# Antibody Fv design against phosphoenolpyruvate carboxykinase

The binder covered a patch of loops, strand and helix on a phosphoenolpyruvate carboxykinase sequence, possibly a single domain. This surface mixed exposed rings with charged side chains.

Target: MAKRLWSVFTEDMDHCYFSGSPYVERHHIFEGRQGYKEKSENRGFVIPLRYDLHPNGASFKATPENQQIDDKLKRMAQEYYEAHYGSREQFRQEFGRNYLD

Starting Fv: VH: QVQLQESGPGLVKPSETLSLTCTVSGGSVSSRKYYWGWIRQPPGKGLEWIGSIYNSIYTNYNPSLKSRVTISVDTSKNQFSLKMNSMTAADTAVYYCAREVPYYDPESGRTSGLYIQYWGQGTLVTVSS VL: QSALTQPPSVSGAPGQRVAISCTGSSATIGDLAAVHWYQQLPRTAPKLLIYGNNKRPSGVPDRFSGSQSGTSASLVITGLQPEDEADYFCQSSDYRKDMLVFGTGTKVTVL

The predicted pose of the binder on its target:
């Protein structure tokens, strides 16, 4: 059985974090170069999102609210990191930049 | 082991509100794994999904019925309910309550809606003067 | 009208194979929705028969199988038995409308 993705934000990966919809995919909050996808999986920075809310998803519907989702999730993940894992500087080293002021 | 039992009136007058309750046994209506839904079937006809509720709060309704449907949960009685306003003869049907399960496909990494794991026995509601 | 299309009836003799089609659209069957099947014996509630296109819950005989390709799905009954005489419904979802969608239903008659 393949390893299941997990989240620090919810125990239930089968409904949209923002809407409760059962039409979701599992979004990696940090992805791309430098192994950020794997780092997100290791830290539990994965979140279920409805297909039209998933940044970079094929069904993403670009609205002002939806385009702000990516930034909101990165701020949430950094807040969680600083509360449970390490300092703001350690976060910046692991994920490449700072998302909080 | 989970059982669902509908209860409510079998006869409703035109323009009145239908109120049905589903009693859940062998499981909890408060579970975060399941959706709780209502489906109806006019005599001799097919099935129509009415709506579902998740986590006592999140409701989804069939767009054709949304304006007259409310689904709610009573956690103290382990029940969920259907209210449907402005009943007409076209609403005569067997009404089923249901436990619905999200379907996750690991190949696609997607959860693609709900399937109905358990159905109640059904209750006939007739709309007649 | 967001129904999936099924033939109204199919029939077969005991021991034979029957197949029930379920035809939708890219919005109802395609890549974003799985198809589920329910058996409804006369004067009873429907019962889950197949979920996730091809999975059988415990207690469902292996003579029932399902498949999905493109915008269509199929339920196959091999070794048809008299107790298989029932109505069969497919079901999927339309995520754009946030709703569950049922097929029109197929009556299976055992000759």
């Amino acid at each position: 059985m393949a390893k299941r993705l997990w989240s620090v934000f919810t125990e239930d990966m089968d409904h949209c974090y923002f809407s409760g919809s059962p039409y979701v995919e599992r979004h990696h909050i940090f992805e791309g170069r430098q192994g950020y996808k794997e780092k997100s999986e290791n830290r539990g920075f994965v979140i279920p999102l409805r297909y039209d809310l998933h940044p970079n998803g094929a069904s993403f519907k670009a609205t002002p609210e939806n385009q702000q989702i990516d930034d909101k999730l990165k701020r949430m993940a950094q807040e969680y990191y600083e509360a449970h894992y390490g300092s703001r500087e350690q976060f910046r080293q692991e994920f490449g930049r700072n998302y909080l002021d | 082991q989970v059982q669902l039992q509908e209860s409510g009136p079998g006869l409703v007058k035109p323009s009145e509100t239908l109120s049905l309750t589903c009693t859940v046994s062998g499981g909890s209506v408060s579970s975060r794994k399941y959706y709780w839904g209502w489906i109806r079937q006019p005599p001799g006809k097919g099935l129509e999904w009415i709506g579902s509720i998740y986590n006592s709060i999140y409701t989804n309704y069939n767009p054709s019925l949304k304006s007259r449907v409310t689904i709610s949960v009573d956690t103290s009685k382990n029940q969920f309910s259907l209210k449907m306003n402005s009943m007409t003869a076209a609403d005569t049907a067997v009404y089923y309550c249901a436990r619905e399960v999200p379907y996750y496909d690991p190949e696609s990494g997607r959860t693609s809606g709900l399937y109905i794991q358990y159905w109640g026995q059904g209750t006939l509601v007739t709309v007649s003067s | 009208q967001s129904a999936l299309t099924q033939p109204p009836s199919v029939s077969g003799a005991p021991g034979q194979r029957v197949a029930i089609s379920c035809t939708g659209s890219s919005a109802t069957i395609g890549d974003l929705a799985a198809v589920h099947w329910y058996q409804q014996l006369p004067r009873t509630a429907p019962k889950l028969l197949i979920y996730g296109n091809n999975k059988r819950p415990s207690g469902v005989p292996d003579r029932f199988s399902g498949s999905q390709s493109g915008t269509s799905a199929s339920l196959v009954i091999t070794g048809l038995q008299p107790e298989d005489e029932a109505d069969y419904f497919c079901q999927s979802s339309d995520y754009r409308k946030d709703m569950l969608v049922f097929g029109t239903g197929t009556k299976v008659t055992v000759l």

Structures and outcomes alike were computed, so every statement about binding is a prediction. H: and L: mark the binder's heavy and light chains, numbered sequentially rather than by an antibody scheme; unprefixed residues are the target's. Each candidate was built on, and compared with, the best design so far, the incumbent.

## 1. H:Y54W + H:Y58R + L:Y95W

The binder bearing H:Y54W + H:Y58R + L:Y95W was predicted to engage the target more tightly than the starting design. In CDR-L3, L:W95 kept the tyrosine's packing against Y23 and Y51 and extended it to R50, D52 and S59. In CDR-H2, H:W54 added contact with G20, and H:R58 hydrogen-bonded to the S19 backbone. Broader ring surfaces plausibly helped, though no mutation was tested alone. This became the incumbent.

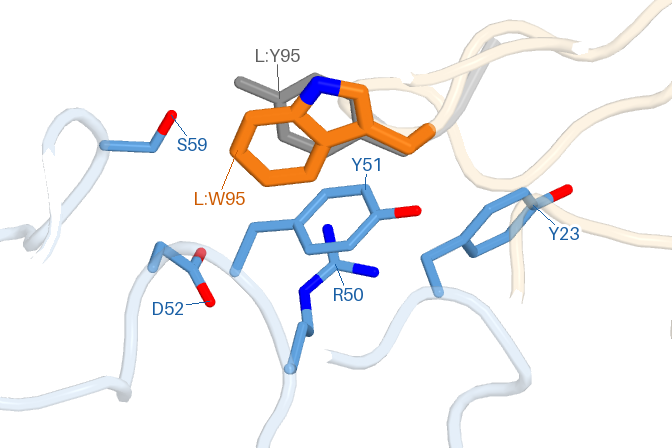
L:Y95W beside Y23, R50, Y51, D52 and S59, with the old side chain gray, the new one orange and target residues blue. Each close-up shows one of several predicted models, with close polar atoms joined by dashes; a bond that most other predictions lack is treated as absent in the text.

## 2. H:S108N + H:L114F + L:L32M

The H:S108N + H:L114F + L:L32M form was predicted to grip less tightly. In CDR-H3, H:F114 reached Y23 as well as P22, while position 108 stayed unengaged. L:M32 in CDR-L1 lay against Y51, as leucine had. Polar contacts were reshuffled, with H:Y35 and H:W54 losing hydrogen bonds to G20 and H15, but others formed and no clear cause emerged.

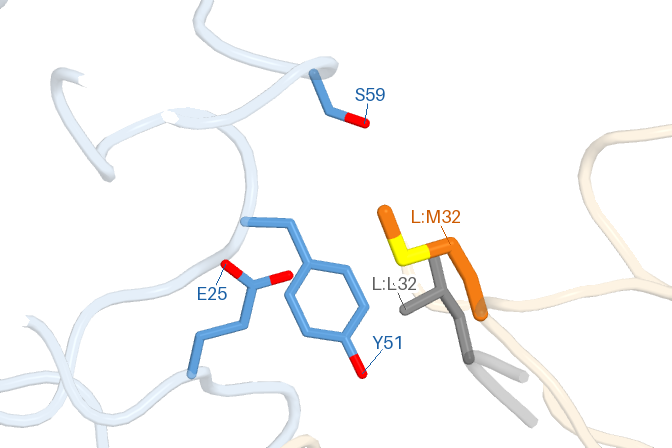
L:L32M with E25, Y51 and S59.

## 3. H:R58H + H:G113F

H:R58H + H:G113F greatly destabilized the modelled complex, leaving no reliable pose. H:R58 had touched S19 and G20, and H:G113 had bonded backbone to backbone with P22. A phenyl ring may not have fitted where glycine came so close, but the two mutations could not be separated.

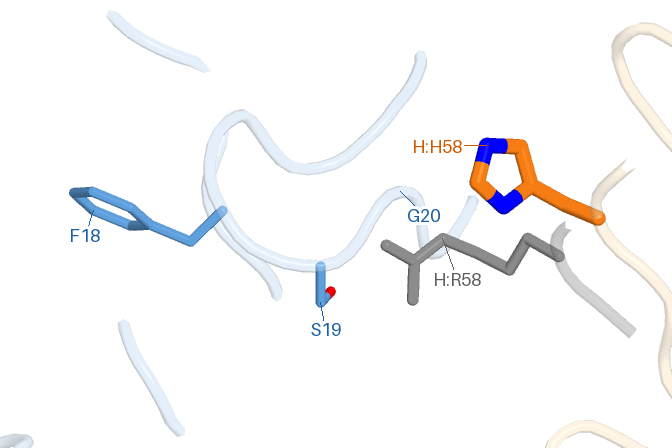
H:R58H with F18, S19 and G20.

## 4. H:S108N + L:L32M

H:S108N + L:L32M yielded a binder expected to grip more firmly than the incumbent, and both were kept. The contacts did not explain this: neither new residue touched the target consistently, and the H:R32 salt bridge to D12 disappeared. Candidate 2 differed only by H:L114F, which was therefore unfavorable in that background.

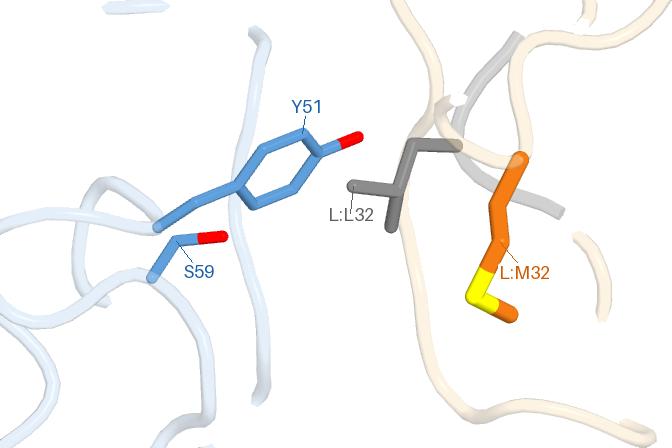
L:L32M with Y51 and S59.

## 5. H:L114F + L:A34P

With H:L114F + L:A34P, the binder was predicted to engage more tightly, and it became the incumbent. The pose shifted: H:F114 covered P22 and Y23, H:W54 settled against D12, and H:R58 paired with D12 and touched H15. L:A34P alone distinguished this candidate from candidate 2, so the proline made the difference. Lacking any stable target contact, it presumably acted indirectly, perhaps by stiffening CDR-L1.

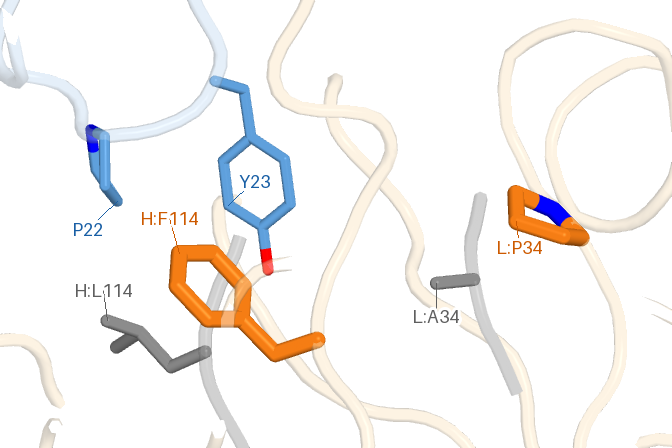
H:L114F + L:A34P with P22 and Y23.

## 6. H:T111V + H:S112T + L:R96L

The H:T111V + H:S112T + L:R96L form had a far weaker predicted grip. H:T111 had hydrogen-bonded to V24, R26 and Y51; valine, similar in shape but without a hydroxyl, kept only the Y51 bond. H:G109 also released R26, suggesting that CDR-H3 had peeled off the target strand. H:T112 merely grazed the surface, and L:L96 lost the backbone bond to R50.

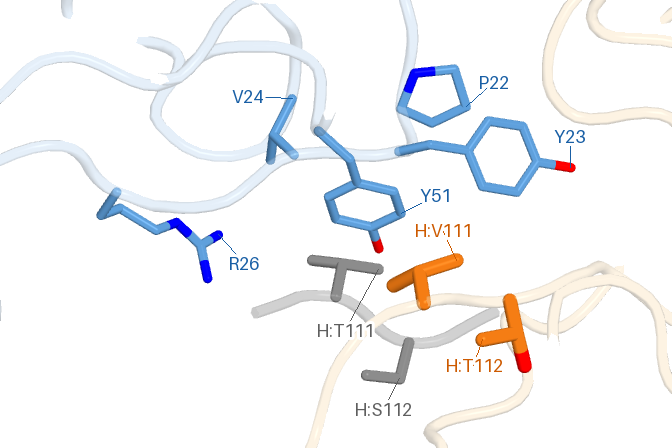
H:T111V + H:S112T with P22, Y23, V24, R26 and Y51.

## 7. H:G109V + H:R110K

H:G109V + H:R110K was computed to destabilize the complex severely. H:K110 still rested on E25 and Y51 but lost arginine's salt bridge to E25, perhaps lacking the reach and forked geometry of the guanidinium group. H:V109 touched L5 and retained only part of glycine's backbone bonding to R26.

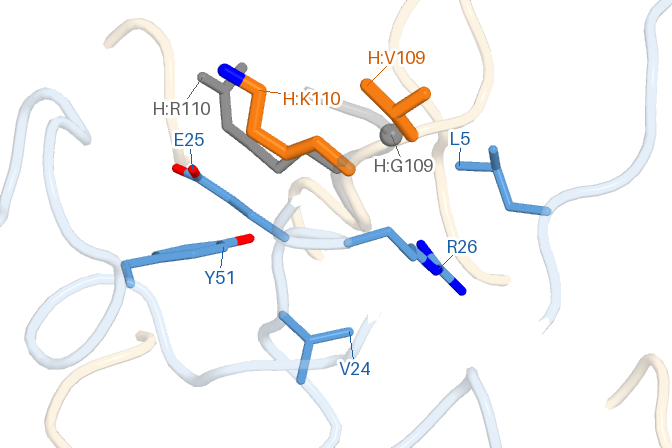
H:R110K + H:G109V with L5, V24, E25, R26 and Y51.

## 8. H:Y35I + H:S112R + H:F114Y

H:Y35I + H:S112R + H:F114Y gave a less firm predicted grip. In CDR-H1, H:Y35 had bonded to H15 and packed against H15 and P22, whereas isoleucine only brushed H15. H:Y114 took over those contacts but left Y23, and H:R112 made only glancing contact. One ring apparently could not do the work of two.

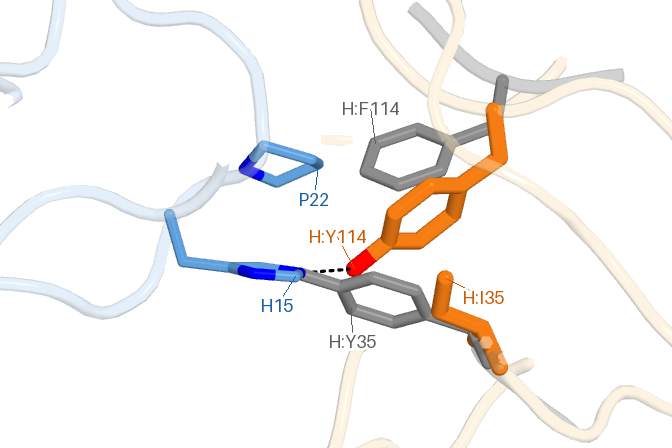
H:F114Y + H:Y35I with H15 and P22, the old binder superimposed on the new pose.

## 9. H:W54D + H:T111L + H:S112F

The binder bearing H:W54D + H:T111L + H:S112F was expected to engage far less tightly. H:D54 bonded to H15 but gave up tryptophan's packing against D12 and H15. H:L111 leaned on P22 and Y23 while losing the V24 and R26 bonds, and H:F112 hardly reached Y23. Nonpolar contact seemed a poor substitute for strand pairing.

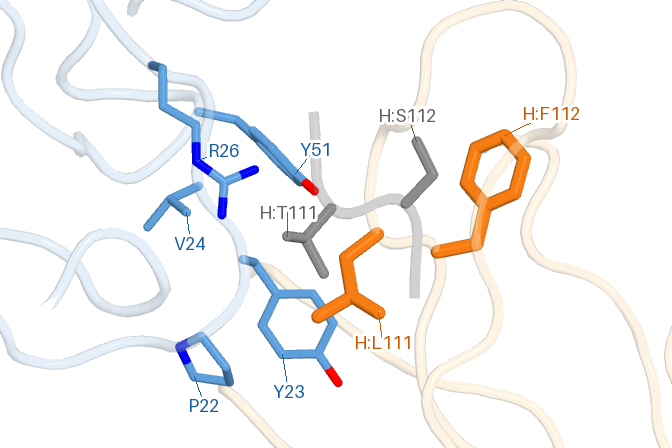
H:T111L + H:S112F with P22, Y23, V24, R26 and Y51.

## 10. H:R58Q + H:T111I + L:M32V

The H:R58Q + H:T111I + L:M32V form gripped much less tightly in the model. Neutral H:Q58 traded the D12 salt bridge for a bond to the G20 backbone. H:I111 lost the V24 and R26 bonds, like valine and leucine before it. The shorter L:V32 lost the contacts that methionine had by then made with Y51 and S59.

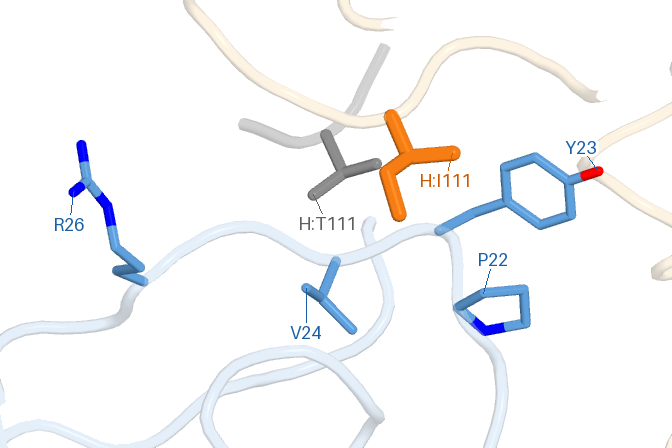
H:T111I with P22, Y23, V24 and R26.

## 11. H:R110K + L:R96Y + L:D98I

H:R110K + L:R96Y + L:D98I strongly destabilized the predicted complex. Lysine again failed to bridge to E25, suggesting that positive charge alone was insufficient. Both L:Y96 and its neighbor L:W95 lost backbone bonds to R50, and L:I98 replaced aspartate's hydrogen bond to S21 with nonpolar contact along S21 to Y23.

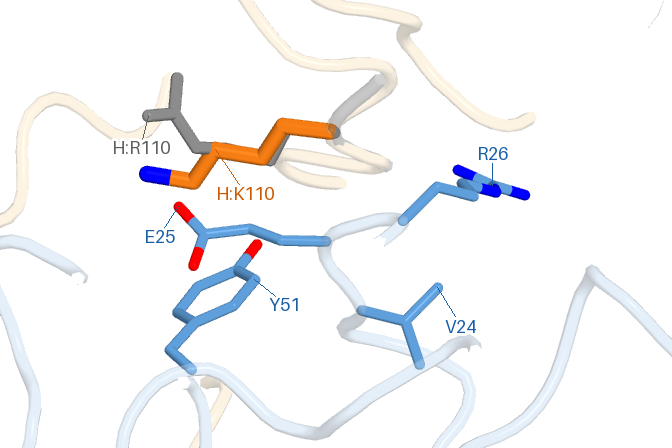
H:R110K with V24, E25, R26 and Y51.

## 12. H:W54Y + H:R58L + L:W95S

H:W54Y + H:R58L + L:W95S yielded a binder predicted to hold far less firmly. L:S95 kept the backbone bond to R50, but its packing shrank to Y51 alone. H:Y54 and H:L58 both stayed on H15 and lost D12. Stripping contact from two separate regions probably accounted for the drop.

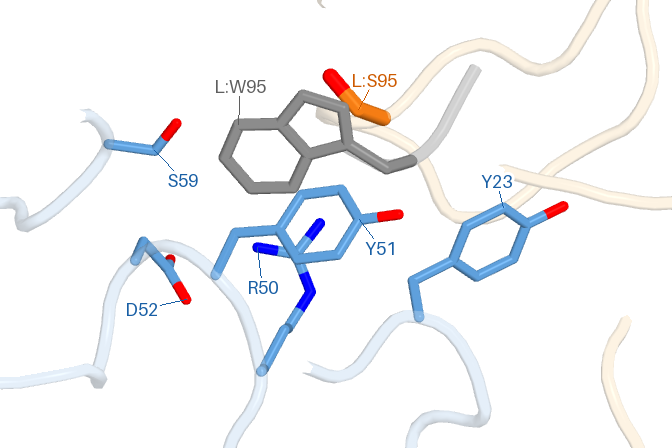
L:W95S with Y23, R50, Y51, D52 and S59.

## 13. H:W54Y + H:R110D + H:F114L

Carrying H:W54Y + H:R110D + H:F114L, the binder was predicted to engage much less tightly. H:D110 put a negative charge beside E25, likely turning attraction into repulsion. H:L114 lost Y23, and although H:Y54 hydrogen-bonded to D12, the H:R58 salt bridge there vanished.

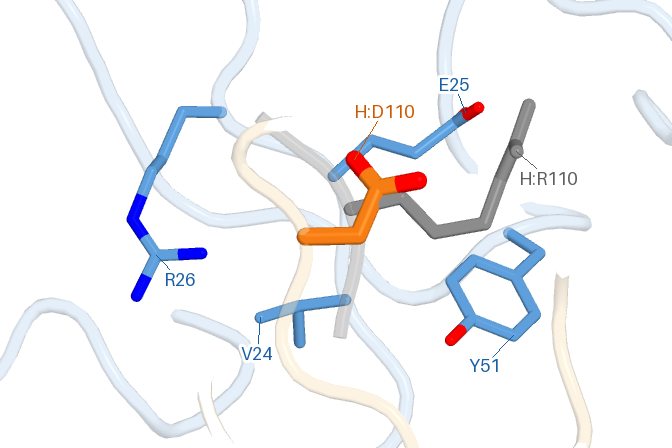
H:R110D with V24, E25, R26 and Y51.

## 14. H:Y35H + H:G113S

The H:Y35H + H:G113S form was computed to grip far less tightly. The contacts explained little: histidine preserved tyrosine's interactions with H15 and P22, and serine, like glycine, only skimmed the target. H:N108 did leave E25. Since both replacements of H:G113 accompanied large losses, the loop may have needed glycine's flexibility or small size.

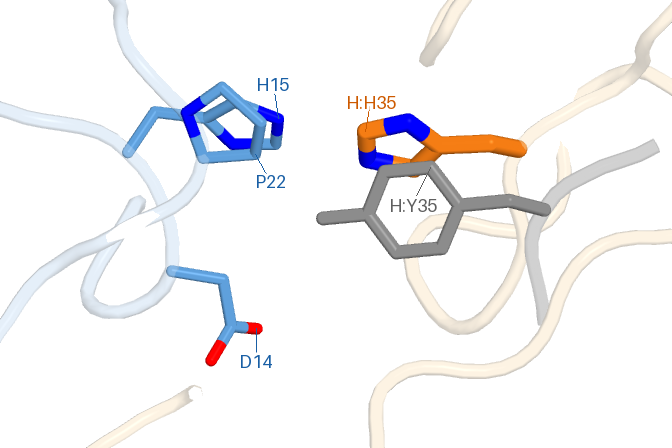
H:Y35H with D14, H15 and P22.

## 15. H:Y35I + H:F114W + L:R96L

H:Y35I + H:F114W + L:R96L destabilized the modelled complex. H:I35 kept only packing against H15, while H:W114 bonded to H15 and left Y23, echoing candidate 8. H:R58 lost D12 and H15, despite new polar contacts nearby. L:L96 kept its backbone bond to R50, so that bond did not require arginine.

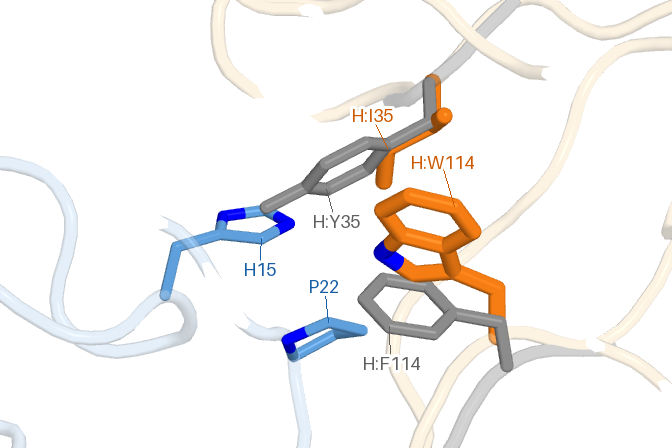
H:F114W + H:Y35I with H15 and P22, the old binder superimposed on the new pose.

## What the target wanted

Candidate 5 was the best overall, with a confidently modelled interface and far stronger predicted binding than the start. It carried H:Y54W + H:Y58R + H:S108N + H:L114F + L:L32M + L:A34P + L:Y95W.

Final Fv: VH: QVQLQESGPGLVKPSETLSLTCTVSGGSVSSRKYYWGWIRQPPGKGLEWIGSIWNSIRTNYNPSLKSRVTISVDTSKNQFSLKMNSMTAADTAVYYCAREVPYYDPENGRTSGFYIQYWGQGTLVTVSS VL: QSALTQPPSVSGAPGQRVAISCTGSSATIGDMAPVHWYQQLPRTAPKLLIYGNNKRPSGVPDRFSGSQSGTSASLVITGLQPEDEADYFCQSSDWRKDMLVFGTGTKVTVL

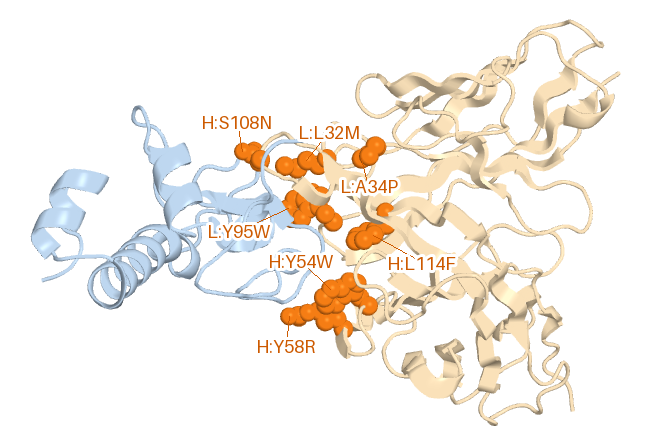
The final complex, with the target pale blue, the binder pale orange and side chains changed from the start as orange spheres.

The predictions favored a CDR-H3 paired with the V24 to R26 strand, with glycine at H:109, arginine at H:110 facing E25, threonine at H:111 and glycine at H:113. Around it they favored rings: L:W95 across Y23 and R50 to D52, H:Y35 on H15 and P22, and H:W54 on D12 and H15, with H:R58 supplying charge opposite D12. H:F114 on P22 and Y23 appeared in an improved design only alongside L:P34.

They disfavored nonpolar residues at H:111, lysine or aspartate at H:110, side chains at H:113, and smaller residues at H:35, H:54 and L:95. Because mutations came in groups, most of these preferences remained inferences.